The starting design was a nanobody for which the model found no confident pose on the target, a YCII-related domain-containing protein from Actinomycetes. All structures and binding outcomes here came from structure prediction, and nothing was measured in an assay.

Target: MPTFAVTYSYSDDTAAGRDQHRPRHVEFLQSQFDGGRLVKSGPFGPDEAPGALLLITGESKADVEALMDQDPFFQNDRVEERSIRQWNIFFGANEK

Starting nanobody: QVQLVESGGGLVQAGGSLRLSCAASGRTEDIYQIGWFRQAPGKERDIVAAINLRDGRIYYADSVKGRFTISRDNAKNTVYLQMNSLKPEDTAVYYCNAVGINYESGYWYTSWGQGTQVTVSS

The two are predicted to dock like this:
């Protein structure tokens, strides 16, 4: 099943709203991890522009878009920019 | 993971004050954000206040700004909610919540306390 790189960009204007919605955001991500759709995720480091990377499996970009539209951060307009790109794993596909 | 235990709830007259405590234990180094939510009868659980431990940012819901103050004691791994000028509409079960990250796995998780009842009589 294809893997997609989903990136979020954050701004200072959205920080308070992220604090408000973070528990539900994390619960959403936990459910996707348990269901096998979320492979890995996390925020970028403190020296980077604020944002996050999420590795999501799906049948197509449209499938991943529909899933990620359910993220409380996205639904509550707490993501400045979102990108979704198919990510073709060259090394590490079998963790070998 | 992180375990959370709330205390300090009770019955108080309108205009009164209470201080809630949330004692955190376990992997407290995992905590990214910690704060308070409340659930009134027949309503959904709503955020009250939170501290983002990465940058120290504090959030308050509009309904409590100027009346409630969140603070923490790092030495005791305890977060407090000072509630002043209490109103009957503040009546709810108050829950401590932590959002944590396990640095080794990169997994995020949430933890909730058992809740403490606050009742404000008129």
């Amino acid at each position: 099943m294809p893997t997609f790189a989903v990136t979020y960009s954050y701004s200072d204007d959205t920080a308070a709203g992220r604090d408000q919605h973070r528990p539900r955001h994390v619960e959403f991500l936990q459910s996707q991890f348990d269901g096998g759709r979320l492979v890995k995720s996390g925020p970028f480091g403190p020296d980077e522009a604020p944002g996050a990377l999420l590795l999501i499996t799906g049948e197509s970009k449209a499938d991943v878009e529909a899933l990620m539209d359910q993220d409380p951060f996205f639904q509550n307009d707490r993501v400045e920019e979102r990108s979704i790109r198919q990510w073709n794993i060259f090394f590490g596909a079998n963790e070998k | 993971q992180v375990q959370l235990v709330e205390s300090g709830g009770g019955l108080v007259q309108a205009g009164g004050s209470l201080r809630l405590s949330c004692a955190a234990s376990g992997r407290t180094e995992d905590i990214y954000q910690i704060g308070w939510f409340r659930q009134a009868p027949g309503k959904e659980r709503d955020i009250v206040a939170a501290i983002n431990l990465r940058d120290g940012r504090i959030y308050y819901a509009d309904s409590v700004k100027g009346r409630f103050t969140i603070s923490r004691d790092n030495a005791k791994n305890t977060v407090y909610l000072q509630m002043n000028s209490l109103k009957p509409e503040d009546t709810a079960v108050y829950y401590c919540n932590a959002v944590g990250i396990n640095y080794e796995s990169g997994y995020w998780y949430t933890s909730w306390g058992q809740g403490t009842q606050v009742t404000v009589s008129s």

Numbering runs sequentially along each chain, not by an antibody scheme. Every replacement was in the binder.

The first candidate changed Gln33 to Thr in CDR1 and Arg57 to Tyr in CDR2, neither with contacts that could be assigned. The pair was predicted to disfavor binding. The pose stayed uncertain, leaving no structural explanation.

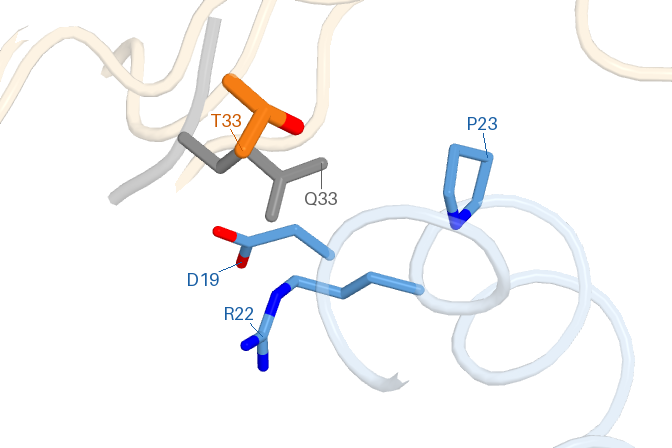
Gln33 to Thr near target Asp19, Arg22 and Pro23, with the old side chain gray, the new one orange and target residues blue. In every panel, a dashed line is a polar contact in that particular model; only those that persist from model to model count as bonds in the text.

Next came Asn97 to Tyr in CDR3, again without known contacts. Our model estimated that this diminished binding. The aromatic ring brought no reliable placement.

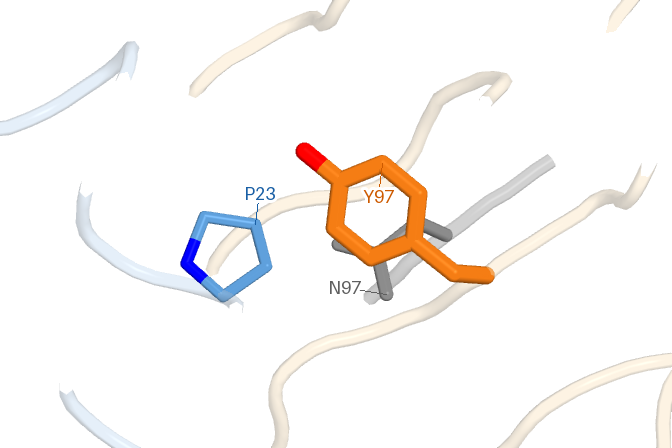
Asn97 to Tyr near target Pro23.

Tyr109 to Ser removed a CDR3 ring whose partners were also unknown. This binder was predicted to underperform the start, and its position remained unresolved.

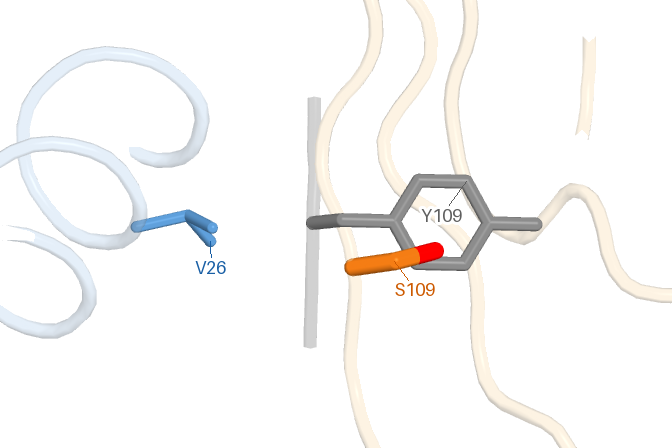
Tyr109 to Ser near target Val26.

Still on the starting design, Tyr107 to Asn and Thr110 to Val were combined in CDR3. They were predicted to favor binding, and this became the best design so far. A pose emerged with Val110 against the target's helical Pro23, Val26 and Glu27, while Asn107 had no stable partner. Exchanging a hydroxyl for a methyl plausibly suited that largely nonpolar patch.

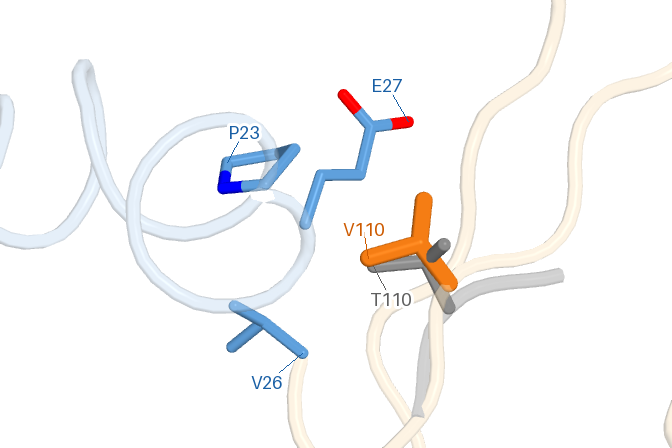
Thr110 to Val with target Pro23, Val26 and Glu27.

Tyr59 to Met and Tyr103 to Arg followed. In CDR2, Tyr59 had rested on target Ala16 and Gln20, hydrogen bonding to the latter; Tyr103 in CDR3 had no steady contact. Our model estimated that the pair boosted binding, and both were kept. Met59 only grazed target Ala16, Asp19 and Gln20, and Arg103 found no partner, so the contacts did not explain the gain.

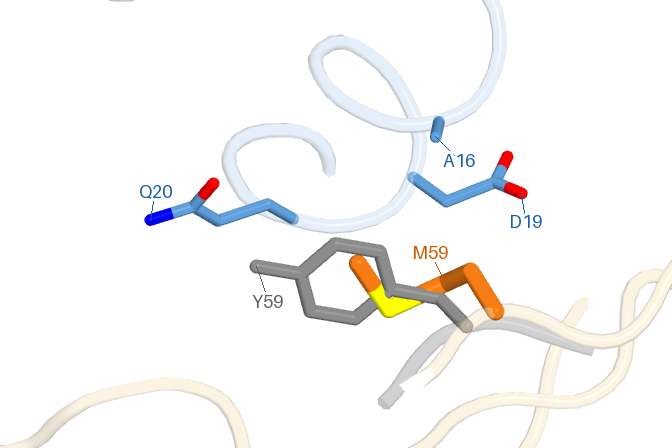
Tyr59 to Met with target Ala16, Asp19 and Gln20.

Arg57 to Gln was paired with Tyr109 to Ile. Arg57 had lain against target Ala15 and formed a salt bridge with Asp19, though close to the like-charged Arg22; Tyr109 had brushed target Val26. This binder was predicted to fall far short of the best design so far. It could no longer be placed reliably. Losing the salt bridge was a likely cause, but Ile109 may have contributed.

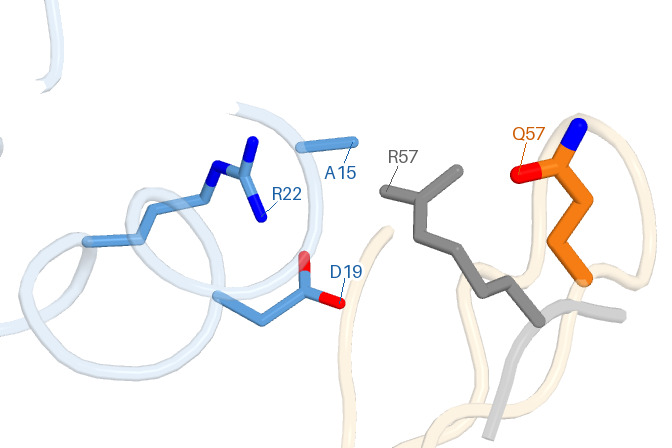
Arg57 to Gln with target Ala15, Asp19 and Arg22.

The next candidate carried Tyr32 to Trp in CDR1 and Asn52 to Ser in CDR2. Tyr32 had packed against target Arg22, and Asn52 had lightly touched Asp19 and Arg22. The replacements were predicted to disfavor binding. Trp32 lay against target Pro43 instead and the shorter Ser52 made no stable contact, so reduced coverage of Arg22 may have been the cost.

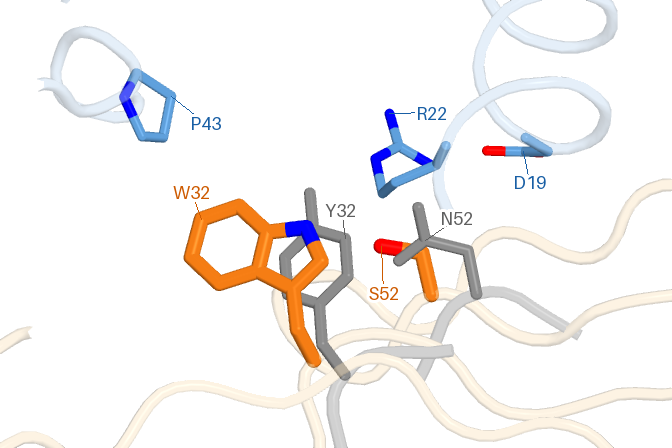
Tyr32 to Trp and Asn52 to Ser with target Asp19, Arg22 and Pro43.

Asn107 to Tyr and Val110 to Thr restored two starting residues. Asn107 now skimmed target Phe33, and Val110 covered Pro23, Val26 and Glu27. Our model estimated that the reversal diminished binding. Tyr107 likewise only skimmed Phe33, whereas Thr110 lost Glu27, hinting that position 110 mattered more.

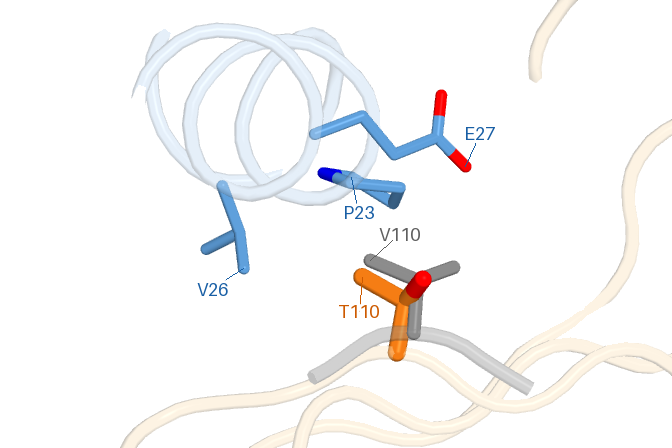
Val110 to Thr with target Pro23, Val26 and Glu27.

Tyr32 to Gly removed the ring that lay on target Arg22. This binder was predicted to underperform the best design so far. Glycine made no lasting contact. Like the tryptophan result, this suggested that tyrosine's fit against the arginine was useful, although glycine may also have loosened the loop.

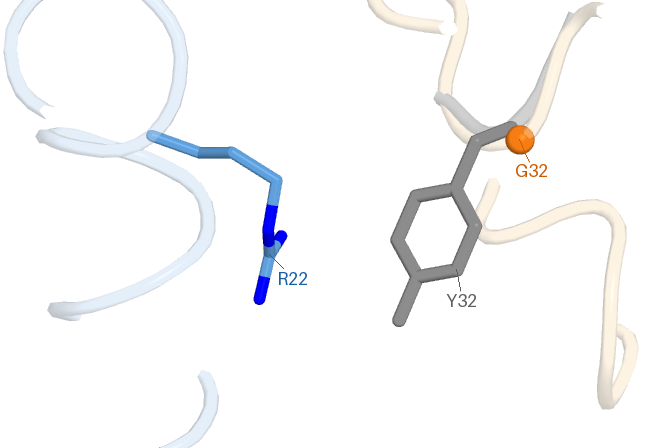
Tyr32 to Gly with target Arg22.

Met59 to Val shortened a side chain in light contact with target Ala16, Asp19 and Gln20. Its predicted influence on binding was about neutral, and methionine stayed. Val59 packed against Ala16 and Asp19, so this position seemed to accept either nonpolar shape.

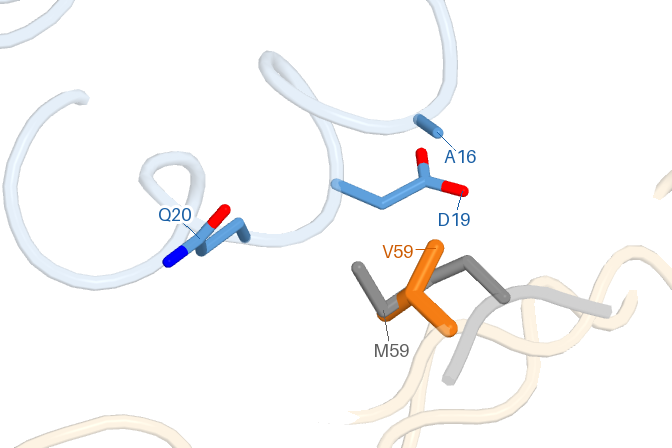
Met59 to Val with target Ala16, Asp19 and Gln20.

Val110 to Thr was then tried alone, at the contact with target Pro23, Val26 and Glu27. Our model estimated that it diminished binding. Thr110 retained only Val26. The two side chains are nearly the same shape, so the isolated loss pointed to a preference for nonpolar surface here.

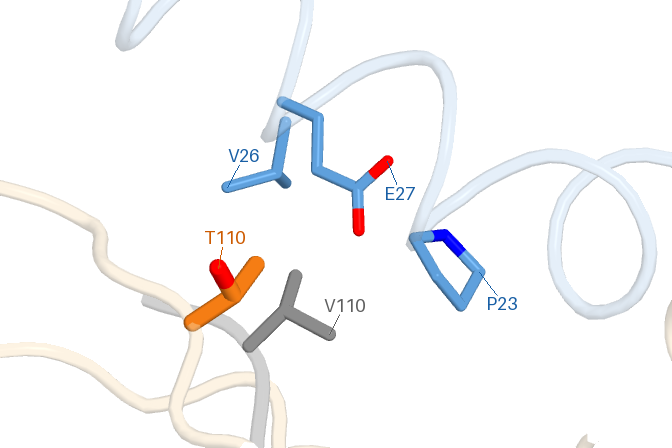
Val110 to Thr with target Pro23, Val26 and Glu27.

Trp108 to Phe altered a CDR3 ring that rested on target Val26 and Pro43. This binder was predicted to outbind the best design so far and took its place. Phe108 kept Val26 and gave up Pro43. The smaller ring perhaps settled more easily beside the helix, though the contacts alone did not show why.

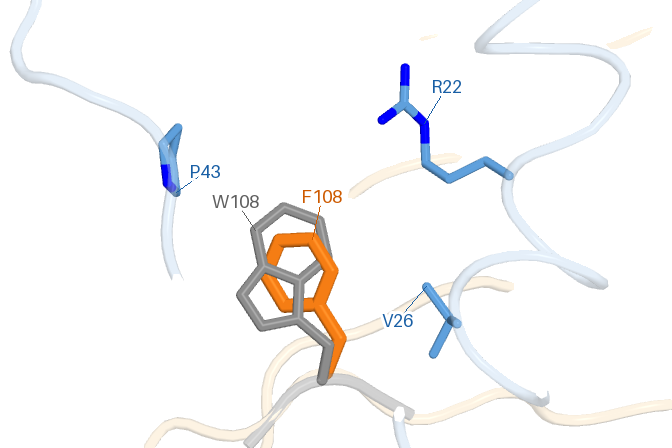
Trp108 to Phe with target Arg22, Val26 and Pro43.

Gln33 to Ile came with Asn52 to Arg. Gln33 had packed against target Asp19 and Arg22, hydrogen bonding to the backbone of the first and to the second; Asn52 had hydrogen bonded to Asp19. The pair was predicted to strongly disfavor binding. No dependable pose remained. Isoleucine's side chain cannot hydrogen bond, and arginine may have crowded the site or repelled Arg22, but their effects could not be separated.

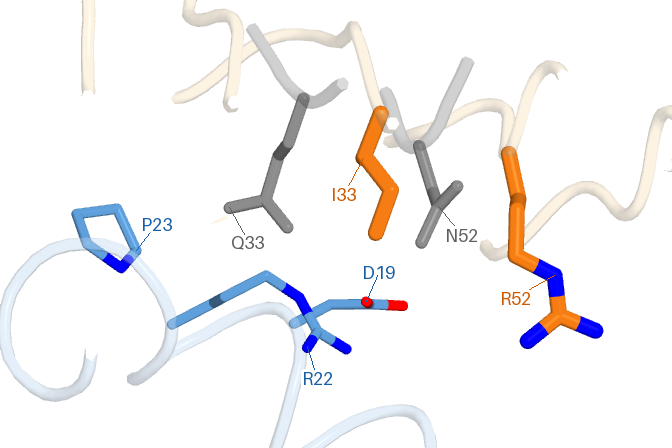
Gln33 to Ile and Asn52 to Arg with target Asp19, Arg22 and Pro23.

Asn107 to Glu put a negative charge at a position just touching target Phe33. Our model estimated that it sharply diminished binding. The pose became uncertain. A carboxylate may be poorly accommodated beside an aromatic ring, but so faint a contact hardly explained so large a loss.

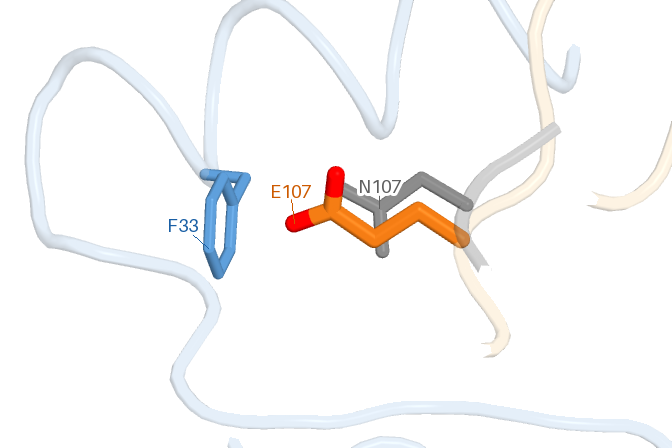
Asn107 to Glu near target Phe33.

Asn97 to Val and Gly100 to Ala were tried together in CDR3. Asn97 had lain against target Pro23, while Gly100 had no regular partner. This binder was predicted to outbind the best design so far, and both replacements were carried forward. Val97 kept Pro23, Ala100 remained out of contact, and the binder's Met59 gained packing on target Gln20. A compact nonpolar group may suit proline better than an amide or the bulky tyrosine tried earlier, or alanine may have steadied the loop.

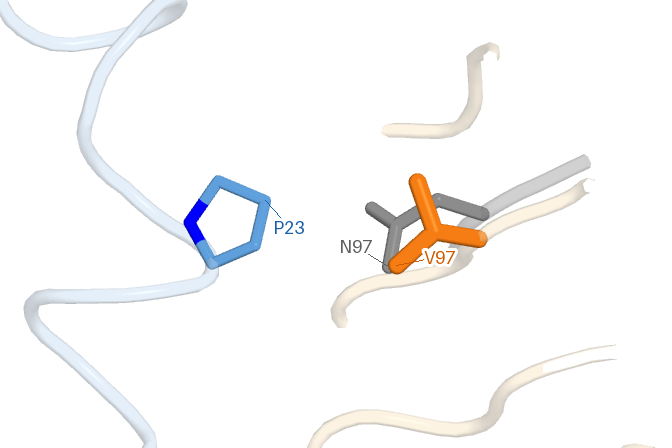
Asn97 to Val with target Pro23.

Asp55 to Glu lengthened a CDR2 side chain that had no steady target contact. It was predicted to favor binding and was kept. Glu55 also stayed clear of the target, leaving the gain unexplained.

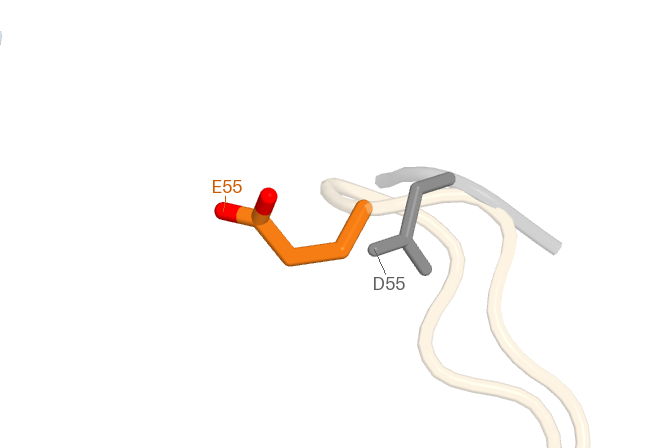
Asp55 to Glu, with no target residue close enough to draw.

Asn52 to Ser was then combined with Asn107 to Ile. Asn52 had packed against and hydrogen bonded to target Asp19, and Asn107 had grazed Gln30 and Phe33. Our model estimated that the pair greatly diminished binding. Ile107 packed on Phe33, but Ser52 only brushed Asp19. Serine was probably too short to keep the hydrogen bond, although Ile107 could have shared the blame.

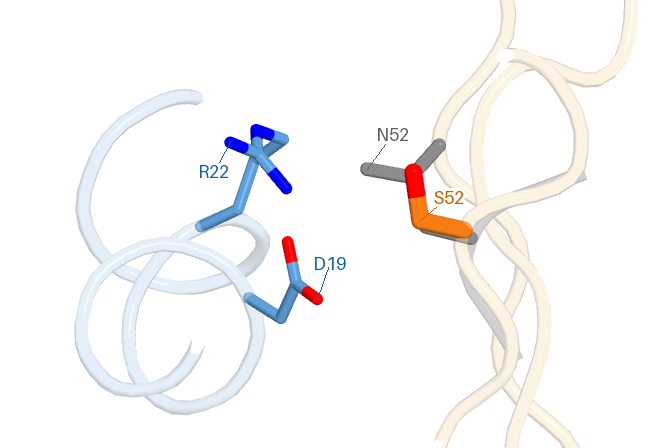
Asn52 to Ser with target Asp19 and Arg22.

Val99 to Leu enlarged a CDR3 residue seated on target Arg22 and Pro23. This binder was predicted to underperform the best design so far by a wide margin. Leu99 kept Arg22 but traded Pro23 for Val26. Elsewhere, the binder lost Gln33's packing on Arg22, Phe108's on Val26, and the backbone hydrogen bond between its framework Arg45 and target Arg24. The extra bulk apparently pushed a close-fitting interface out of register.

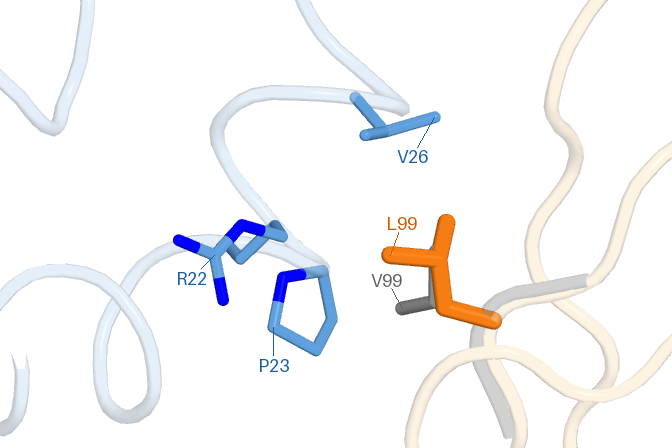
Val99 to Leu with target Arg22, Pro23 and Val26.

The best design overall was the candidate that introduced Glu55, which also carried Met59, Val97, Ala100, Arg103, Asn107, Phe108 and Val110. It had a confident modelled interface and was predicted to bind far better than the start.

Final nanobody: QVQLVESGGGLVQAGGSLRLSCAASGRTEDIYQIGWFRQAPGKERDIVAAINLREGRIMYADSVKGRFTISRDNAKNTVYLQMNSLKPEDTAVYYCVAVAINRESGNFYVSWGQGTQVTVSS

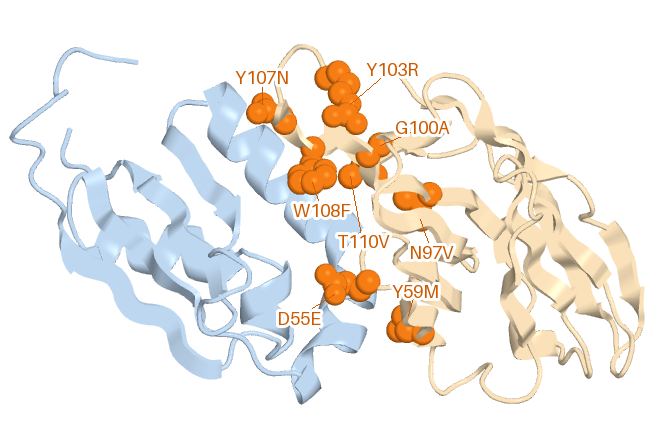
The final complex, with the target pale blue, the binder pale orange and side chains that differ from the start as orange spheres.

On this target, the predictions favored a binder that met two kinds of helical surface. Around target Asp19 and Arg22, they favored polar partners: Gln33 and Asn52 for hydrogen bonds and Arg57 for a salt bridge, though each was only replaced alongside another residue. Tyr32 supplied a ring against Arg22. Over target Pro23 and Val26, they favored modestly sized nonpolar side chains: valines at 97, 99 and 110, and Phe108. The framework contributed too, with Phe37 on target Pro23, Ile47 joining Met59 on Gln20, and Arg45 and Trp112 hydrogen bonding to Arg24 and Glu27, respectively. The predictions argued against extra bulk at 99 or 108, a hydroxyl at 110, glutamate at 107, removing the ring at 32, and giving up the polar contacts to Asp19.